# Tuning a helical minibinder against a WXG100 protein from Lentzea

The target is a WXG100 family type VII secretion protein from Lentzea, or possibly one domain of it. The binding site runs along its helices and takes in loop residues at either end. Every structure and outcome here is a model's prediction, and nothing has been measured in the lab.

Target sequence: MSGNAFEVTTADLDALAKHIGDISDQIQGEARTVRGAAEQVQSTWAGDAAAAFQNLMNRMDEDVRKLNEALREIQAAIASTADVYQRNEEEQKQAVQGIAGRL

The starting binder has 87 residues, forming two helices joined by a loop: DDDDDDDDKKDAADKIKDIVDEVEDEFNKHFNEVDDELDELIKKAKDKDLKKKLKDIKKRLEKARDRMNKIFDRIKDFFEKLVELFA

Folding the sequences together gives this model.
Amino acid sequence: MSGNAFEVTTADLDALAKHIGDISDQIQGEARTVRGAAEQVQSTWAGDAAAAFQNLMNRMDEDVRKLNEALREIQAAIASTADVYQRNEEEQKQAVQGIAGRL
Amino acid sequence: DDDDDDDDKKDAADKIKDIVDEVEDEFNKHFNEVDDELDELIKKAKDKDLKKKLKDIKKRLEKARDRMNKIFDRIKDFFEKLVELFA
């Protein structure tokens, strides 16, 4: 296929998946930063406030886990799309070459 | 003293709010960059099935951003109410 600069490539999809993976890694790192800061704050509080704070941090941990899982699922969907598109590209190459020349 | 102890708790709350604001802002910038890349791929795609899959991925990414913003909004709201309790 000559001059098909306007079509999505598997490289385009791979780059998108990599960028989403980088975001997922950064979210995990920044979530650790927030937890670390929050744990230092917890040491200065007592009683009911400390209990409410602990519940907030447990909820944050769970929500971050769900967010990271959602990003990984998006990354996997892009990878699956790239695989399908790659197979279609190979089938088009085979069709262009013509099977009549073999027989 | 009571005033010193409350000032320490308010300072800690402000530090958490500042960290959360910076993290939220940085992630919204990251999500904007990916959203722009995805928009370009959606425009470039000629295959209807590919374009539909990319649009679905964009919707899922928007949901992920909404989850992130809700996490940080809850944290900020908690510390705002906690400061009121200490006042």
């Amino acid at each position: 296929m000559s001059g098909n600069a306007f079509e999505v490539t598997t490289a385009d999809l791979d780059a998108l998946a990599k960028h989403i993976g980088d975001i997922s890694d950064q979210i995990q790192g920044e979530a650790r930063t927030v937890r670390g800061a929050a744990e230092q704050v917890q040491s200065t509080w007592a009683g009911d406030a400390a209990a409410a704070f602990q519940n907030l941090m447990n909820r944050m941990d769970e929500d971050v886990r769900k967010l990271n899982e959602a990003l990984r699922e998006i990354q996997a969907a892009i990878a699956s799309t790239a695989d399908v598109y790659q197979r279609n590209e190979e089938e088009q190459k085979q069709a262009v070459q013509g099977i009549a020349g073999r027989l | 003293d009571d005033d010193d102890d409350d000032d320490d708790k308010k300072d800690a709350a402000d530090k958490i709010k500042d960290i959360v604001d910076e993290v939220e802002d940085e992630f919204n910038k990251h999500f904007n960059e990916v959203d722009d890349e995805l928009d370009e791929l959606i425009k470039k795609a000629k295959d209807k099935d590919l374009k539909k899959k990319l649009k679905d991925i964009k919707k899922r990414l928007e949901k992920a951003r909404d989850r992130m913003n809700k996490i940080f909004d809850r944290i900020k709201d908690f510390f705002e109410k906690l400061v009121e309790l200490f006042a």

Each design mutates the running best, initially this starting binder, and is compared with it.

## Helix 1 and the ends of the site

The first design puts asparagine in place of Glu37, a helix 1 residue that lies against the target's Leu16 and hydrogen bonds to its His19. The modelled interaction hardly changes. The shorter Asn37 only grazes those residues, so the hydrogen bond appears dispensable. The starting binder remains the running best.

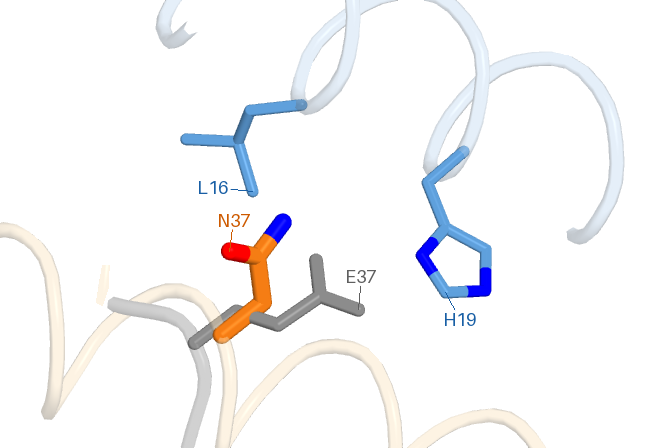
Asparagine in place of Glu37 near the target's Leu16 and His19, with the old side chain gray, the new one orange and the target's residues blue. Dashes in these pictures mark polar contacts in a single prediction; the text counts only contacts that most of the models share.

Next come glycine in place of Lys9, which rests on the target's Trp45, and glutamate in place of Lys44, which touches the target's Glu7 and Val8 and forms a salt bridge with its Asp12. The modelled interaction weakens, and both mutations are dropped. Gly9 holds no lasting contact, while Glu44 merely brushes the target's Ala5 and Phe6. Charge repulsion from Asp12 is a plausible cause, but the loss at position 9 could also contribute.

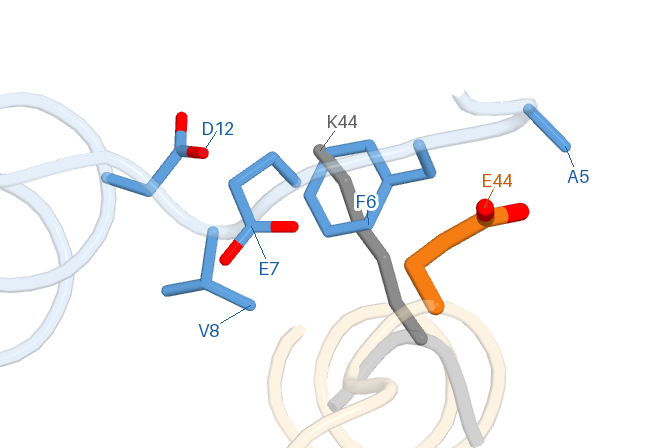
Glutamate in place of Lys44, with target residues Ala5 to Val8 and Asp12.

Another design has arginine in place of Lys9, beside the target's Trp45, and methionine in place of Phe78, a helix 2 residue covering the target's Ala52, Phe53 and Leu56. By the model it is about as likely to bind, and it is set aside. Arg9 still meets Trp45, while Met78 retains only Leu56. The aromatic ring at 78 seems replaceable, at least in this pairing.

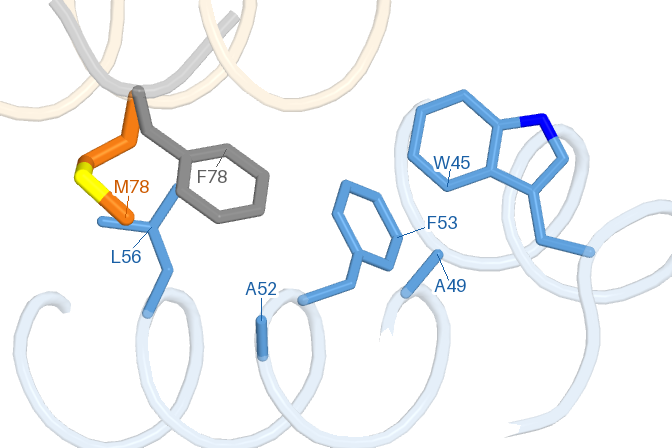
Methionine in place of Phe78, with the target's Trp45, Ala49, Ala52, Phe53 and Leu56.

Tyrosine in place of Phe86 adds a hydroxyl to a ring that leans on the target's Trp45. Predicted binding holds steady, so the running best stays. Tyr86 leaves Trp45 and skims the target's Ala46 and Ala49, suggesting that this contact near the binder's tip contributes little.

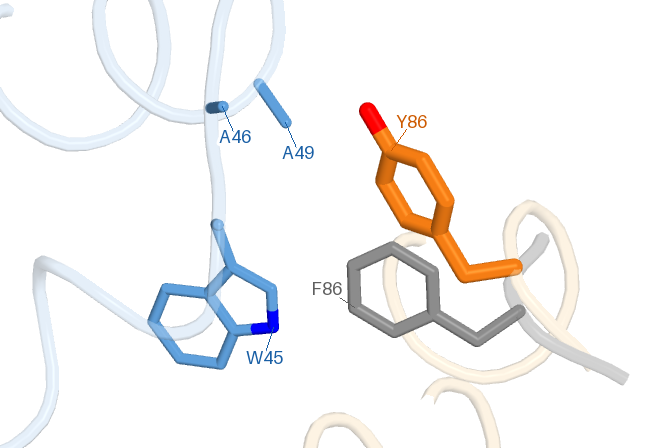
Tyrosine in place of Phe86, with the target's Trp45, Ala46 and Ala49.

## Helix 2 and its neighbours on helix 1

Methionine in place of Ala64 enlarges a helix 2 residue that has only faint contact with the target's Leu67 and Leu71. The modelled interaction is no stronger or weaker, and the mutation is not kept. The binder shifts its pose, Met64 finds no stable partner, and the binder's Ile16 leaves the target's Ala38. The extra bulk apparently moves the binder without filling a useful space.

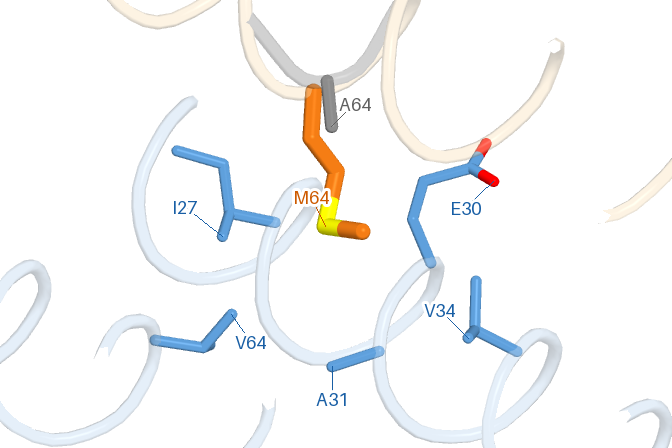
Methionine in place of Ala64, with the old binder laid onto the new pose and the target's Ile27, Glu30, Ala31, Val34 and Val64 drawn.

The next design combines glutamate in place of Arg74 with valine in place of Ile75. Arg74 pairs with the target's Asp63 but sits near its like-charged Arg59, and Ile75 contacts the target's Leu56 and Met60. The model finds binding about equally likely, so neither is retained. Glu74 now pairs with Arg59, the binder's Arg67 takes over Asp63, and Val75 meets the target's Leu56 and Met57. With both charges on this stretch of target, the design probably just trades partners.

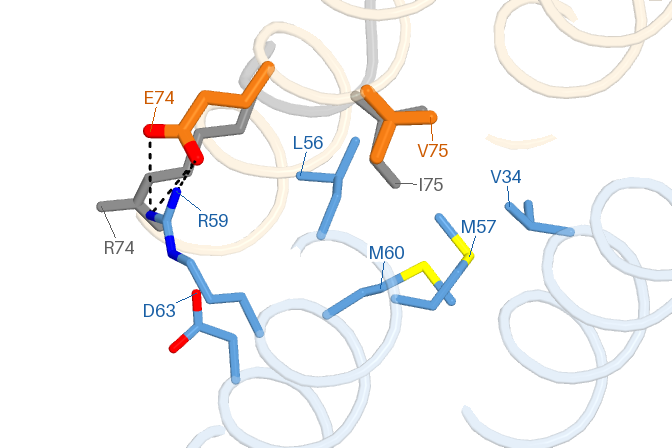
Glutamate in place of Arg74 and valine in place of Ile75, with the target's Val34, Leu56, Met57, Arg59, Met60 and Asp63.

Glutamine in place of Leu38, which touches the target's Leu16, comes with leucine in place of Phe78, over the target's Ala52, Phe53 and Leu56. Little happens to the modelled interaction, and the running best is unchanged. Both new side chains keep those partners, again suggesting that a nonaromatic hydrophobic residue can serve at 78.

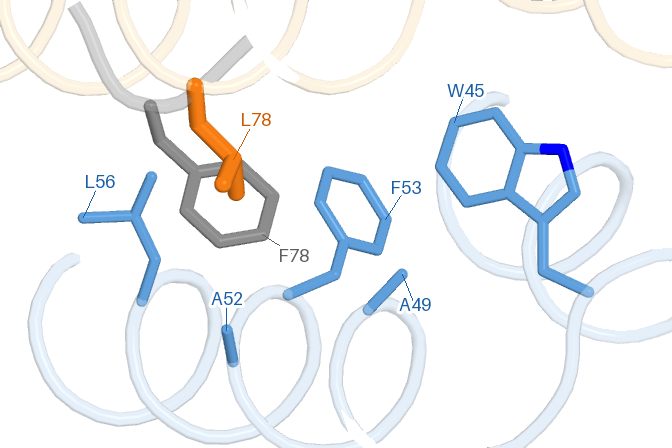
Leucine in place of Phe78, with the target's Trp45, Ala49, Ala52, Phe53 and Leu56.

Lysine in place of Arg60 alters a helix 2 side chain lying along the target's Ile74. This design scores no real change in predicted binding and is left behind. Lys60 also reaches Ile74, presumably because both residues offer a long aliphatic stem.

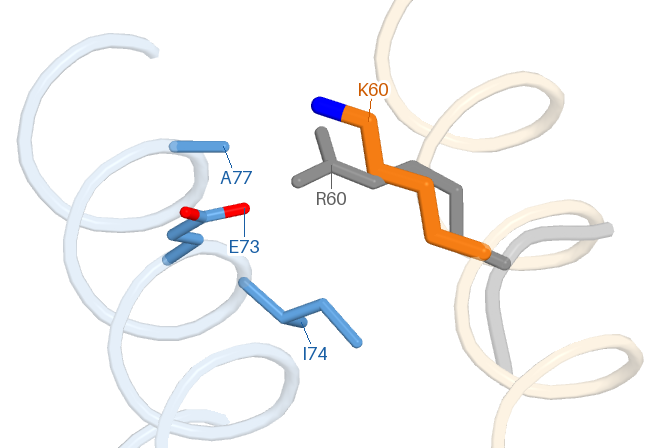
Lysine in place of Arg60, with the target's Glu73, Ile74 and Ala77.

On helix 1, proline in place of Phe31, which contacts the target's Ile23, is paired with glutamate in place of Lys44, the partner of the target's Asp12. By the model this design is far less likely to bind, and it is discarded. The model cannot place it reliably, so its contacts offer no explanation. Proline tends to disrupt helices and glutamate should repel Asp12; either or both could be responsible.

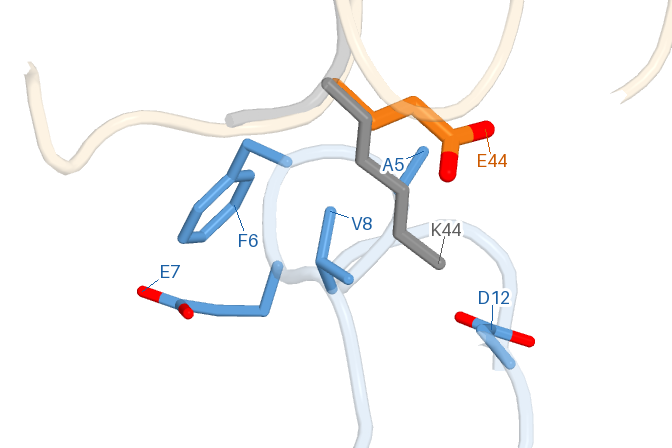
Glutamate in place of Lys44, shown with the target's Ala5, Phe6, Glu7, Val8 and Asp12.

## Around the target's Thr81, Asp12 and Met60

Early in helix 2, phenylalanine in place of Lys53 changes a residue whose only partner is the target's Thr81. The modelled interaction gets stronger, and this design becomes the running best. Phe53 spreads over the target's Ala77, Ile78 and Thr81, and the binder's Ile57 gains the target's Ile74. A broad nonpolar ring likely suits this mostly hydrophobic patch better than a charged chain.

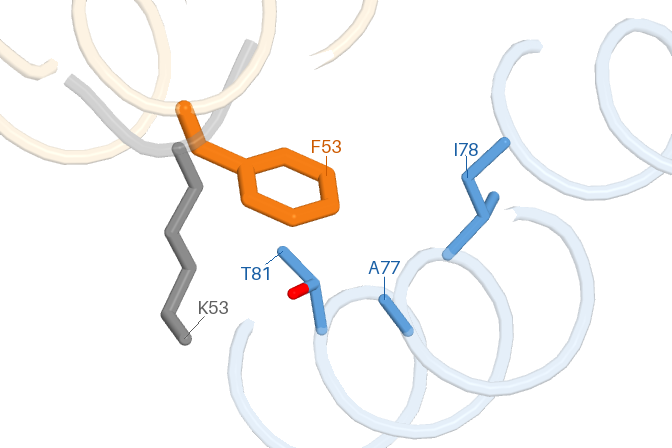
Phenylalanine in place of Lys53, with the target's Ala77, Ile78 and Thr81.

That design then receives methionine in place of Lys44 and isoleucine in place of Phe78. Here Lys44 lies along the target's Phe6 to Val8, bonding to the Glu7 backbone and to Asp12, while Phe78 contacts the target's Trp45, Ala52, Phe53 and Leu56. The modelled interaction becomes much weaker, so both are rejected. Met44 loses both polar bonds and Ile78 keeps only Leu56. Since methionine at 78 was tolerated with equally sparse contact, position 44 is the likelier cause, though β-branched isoleucine may add its own cost.

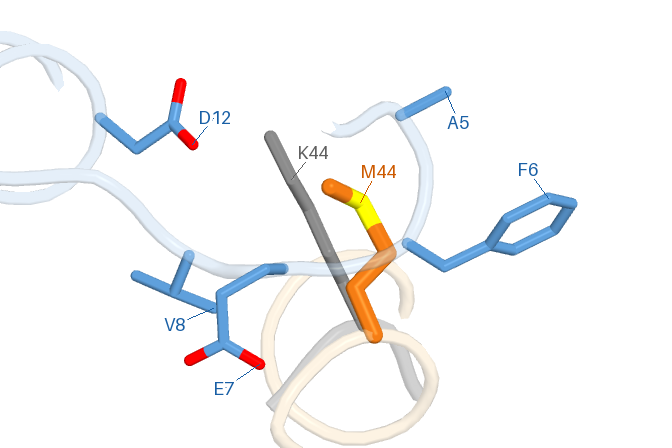
Methionine in place of Lys44, with target residues Ala5 to Val8 and Asp12.

Lysine in place of Arg74 swaps one positive residue for another near the target's Arg59. The predicted chance of binding stays level, and Arg74 remains. Lys74 is still close to Arg59, so any repulsion presumably persists.

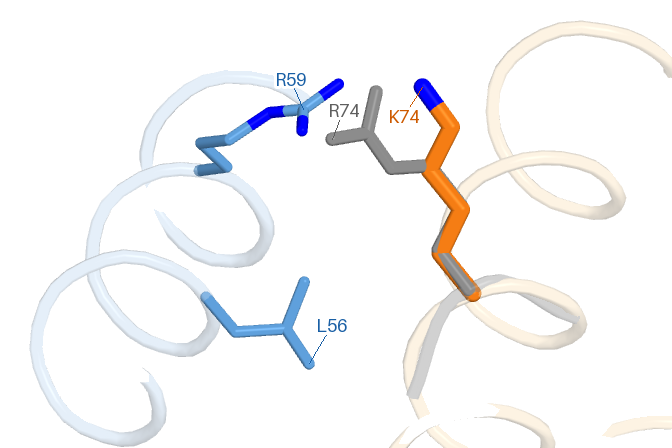
Lysine in place of Arg74, with the target's Leu56 and Arg59.

Two rings change next, with methionine in place of Phe31, against the target's Ile23, and leucine in place of Phe53, against its Ala77, Ile78 and Thr81. Binding is less likely by the model, and both phenylalanines stay. Met31 keeps Ile23, but Leu53 reaches only Thr81. Lost coverage at 53 fits the earlier gain from phenylalanine, although an effect at 31 cannot be excluded.

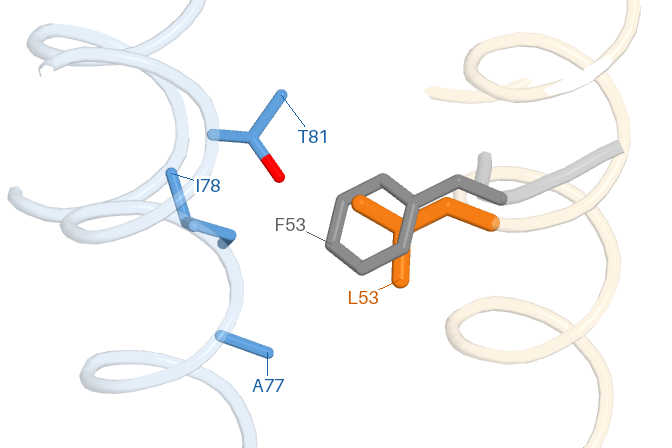
Leucine in place of Phe53, with the target's Ala77, Ile78 and Thr81.

Asparagine in place of Glu33, a helix 1 residue with no persistent target contact, accompanies methionine in place of Ile71, which touches the target's Met60 from helix 2. The model rates this design more likely to bind, making it the running best. Asn33 remains out of contact, whereas Met71 reaches the target's Met60, Asp63 and Val64. Methionine's longer reach is an appealing explanation, but helix 1 gains contacts too, and neither mutation is tested alone.

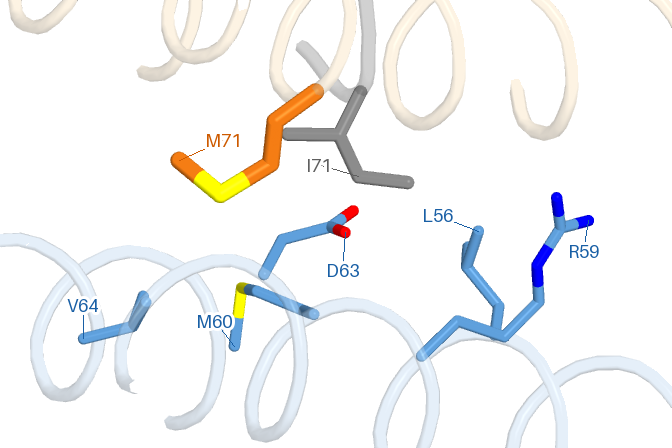
Methionine in place of Ile71, with the target's Leu56, Arg59, Met60, Asp63 and Val64.

## Along both helices and into the loop

The following design carries methionine in place of Ile16, which sits on the target's Ala37, Ala38 and Val41, and arginine in place of Lys44, which meets its Phe6 to Val8 and Asp12. The modelled interaction strengthens, and both mutations pass into the running best. Met16 keeps the old partners and adds the target's Phe53. Arg44 preserves the Asp12 salt bridge and hydrogen bonds to the target's Glu7 backbone, while the binder's Lys9 engages the target's Thr44 and Trp45. Deeper packing and arginine's multiple hydrogen bond donors could both help; their shares are unknown.

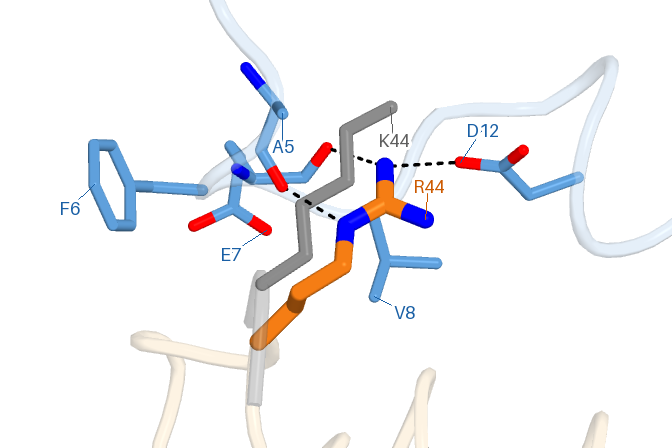
Arginine in place of Lys44, with target residues Ala5 to Val8 and Asp12.

On helix 2, phenylalanine in place of Leu61, which touches the target's Ile20 and Ile74, joins valine in place of Leu82, beside its Trp45. Predicted binding is much the same, so the leucines stay. Phe61 switches to the target's Ile23 and Leu71, and Val82 keeps Trp45. One set of hydrophobic contacts seems to substitute for another.

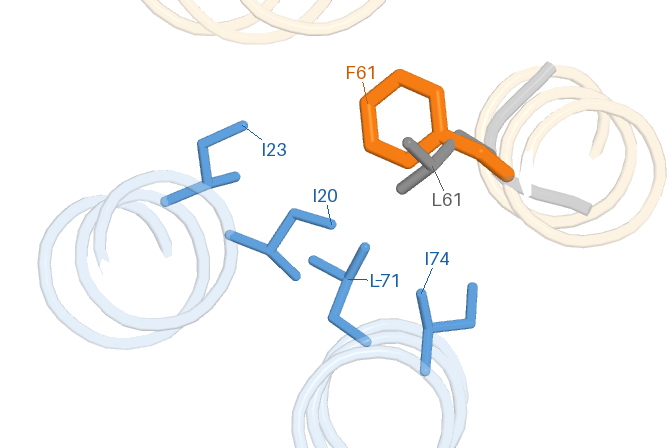
Phenylalanine in place of Leu61, with the target's Ile20, Ile23, Leu71 and Ile74.

Proline in place of Val20, a helix 1 residue resting on the target's Val34, comes with glycine in place of Ala45, a loop residue lightly touching its Glu7 and Val8. The modelled interaction weakens sharply, and the pair is dropped. Pro20 loses its contact, Gly45 just skims Val8, and the binder's Lys9 lets go of the target's Trp45. Proline may distort helix 1, though a looser loop could also matter.

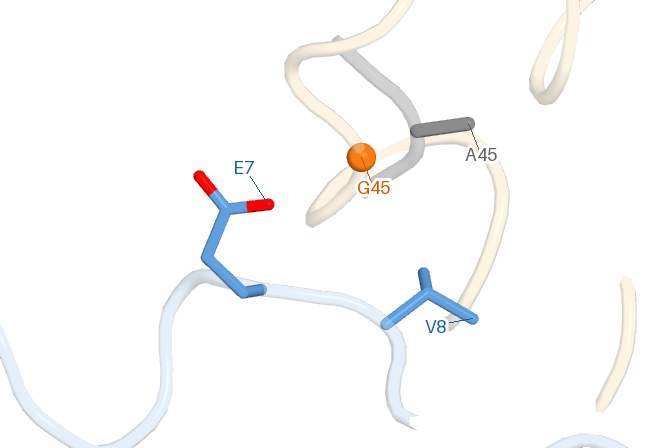
Glycine in place of Ala45, with the target's Glu7 and Val8.

Aspartate in place of Glu26 shortens a helix 1 side chain at the fringe of the target's Glu30. By the model, binding is neither more nor less likely, and Glu26 stays. Asp26 sits near the like-charged Glu30 at no evident cost, perhaps because this edge is exposed to water.

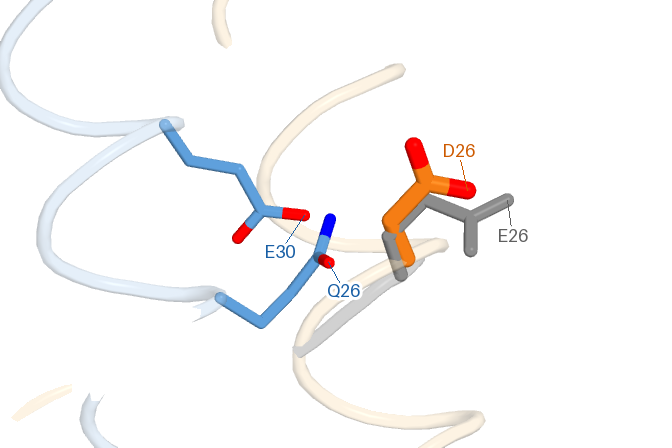
Aspartate in place of Glu26, with the target's Gln26 and Glu30.

Phenylalanine in place of Arg44 replaces the residue that touches the target's Phe6 and bonds to its Glu7 backbone and Asp12. The design is much less likely to bind by the model, so arginine stays. Phe44 makes only glancing contact with the target's Glu7 and Val8, and the binder's Lys46 loses its own backbone bond to Glu7. This single mutation isolates position 44 and suggests that hydrophobic bulk cannot replace its polar bonds.

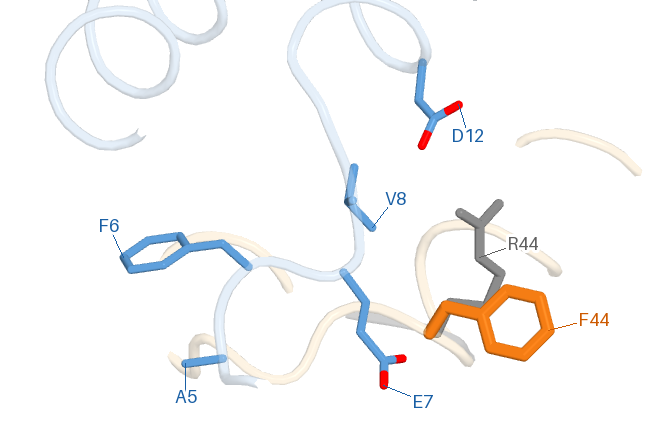
Phenylalanine in place of Arg44, with target residues Ala5 to Val8 and Asp12.

## The whole interface

The best design overall carries Met16, Asn33, Arg44, Phe53 and Met71. Its modelled interaction is far stronger than the starting binder's, and the model is confident of its interface.

Final sequence: DDDDDDDDKKDAADKMKDIVDEVEDEFNKHFNNVDDELDELIKRAKDKDLKKFLKDIKKRLEKARDRMNKMFDRIKDFFEKLVELFA

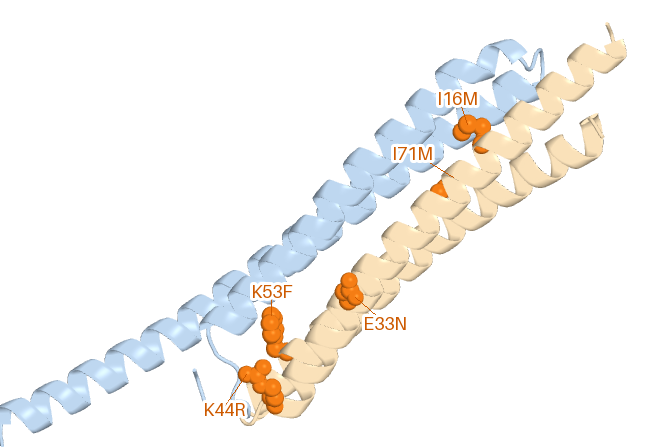
The final complex, with the target pale blue, the binder pale orange and the side chains that differ from the start as orange spheres.

The predictions favor a long hydrophobic face with a positive anchor at the end of helix 1. Binder position 44 does best with arginine or lysine facing the target's Asp12 and Glu7 backbone. Position 53 favors phenylalanine over the target's Ala77, Ile78 and Thr81. Methionines at 16 and 71 reach toward the target's Phe53 and Met60, though each is supported only as part of a pair.

The binder's Phe78, Phe79 and Leu82 cover the region around the target's Trp45 and Phe53, and the model tolerates some nonpolar substitutes at 78 and 82. The mutations tried at binder positions 26, 37, 60, 74 and 86 make little predicted difference. The predictions argue against acidic or hydrophobic residues at 44 and, less conclusively, against a smaller side chain at 53 or proline within helix 1.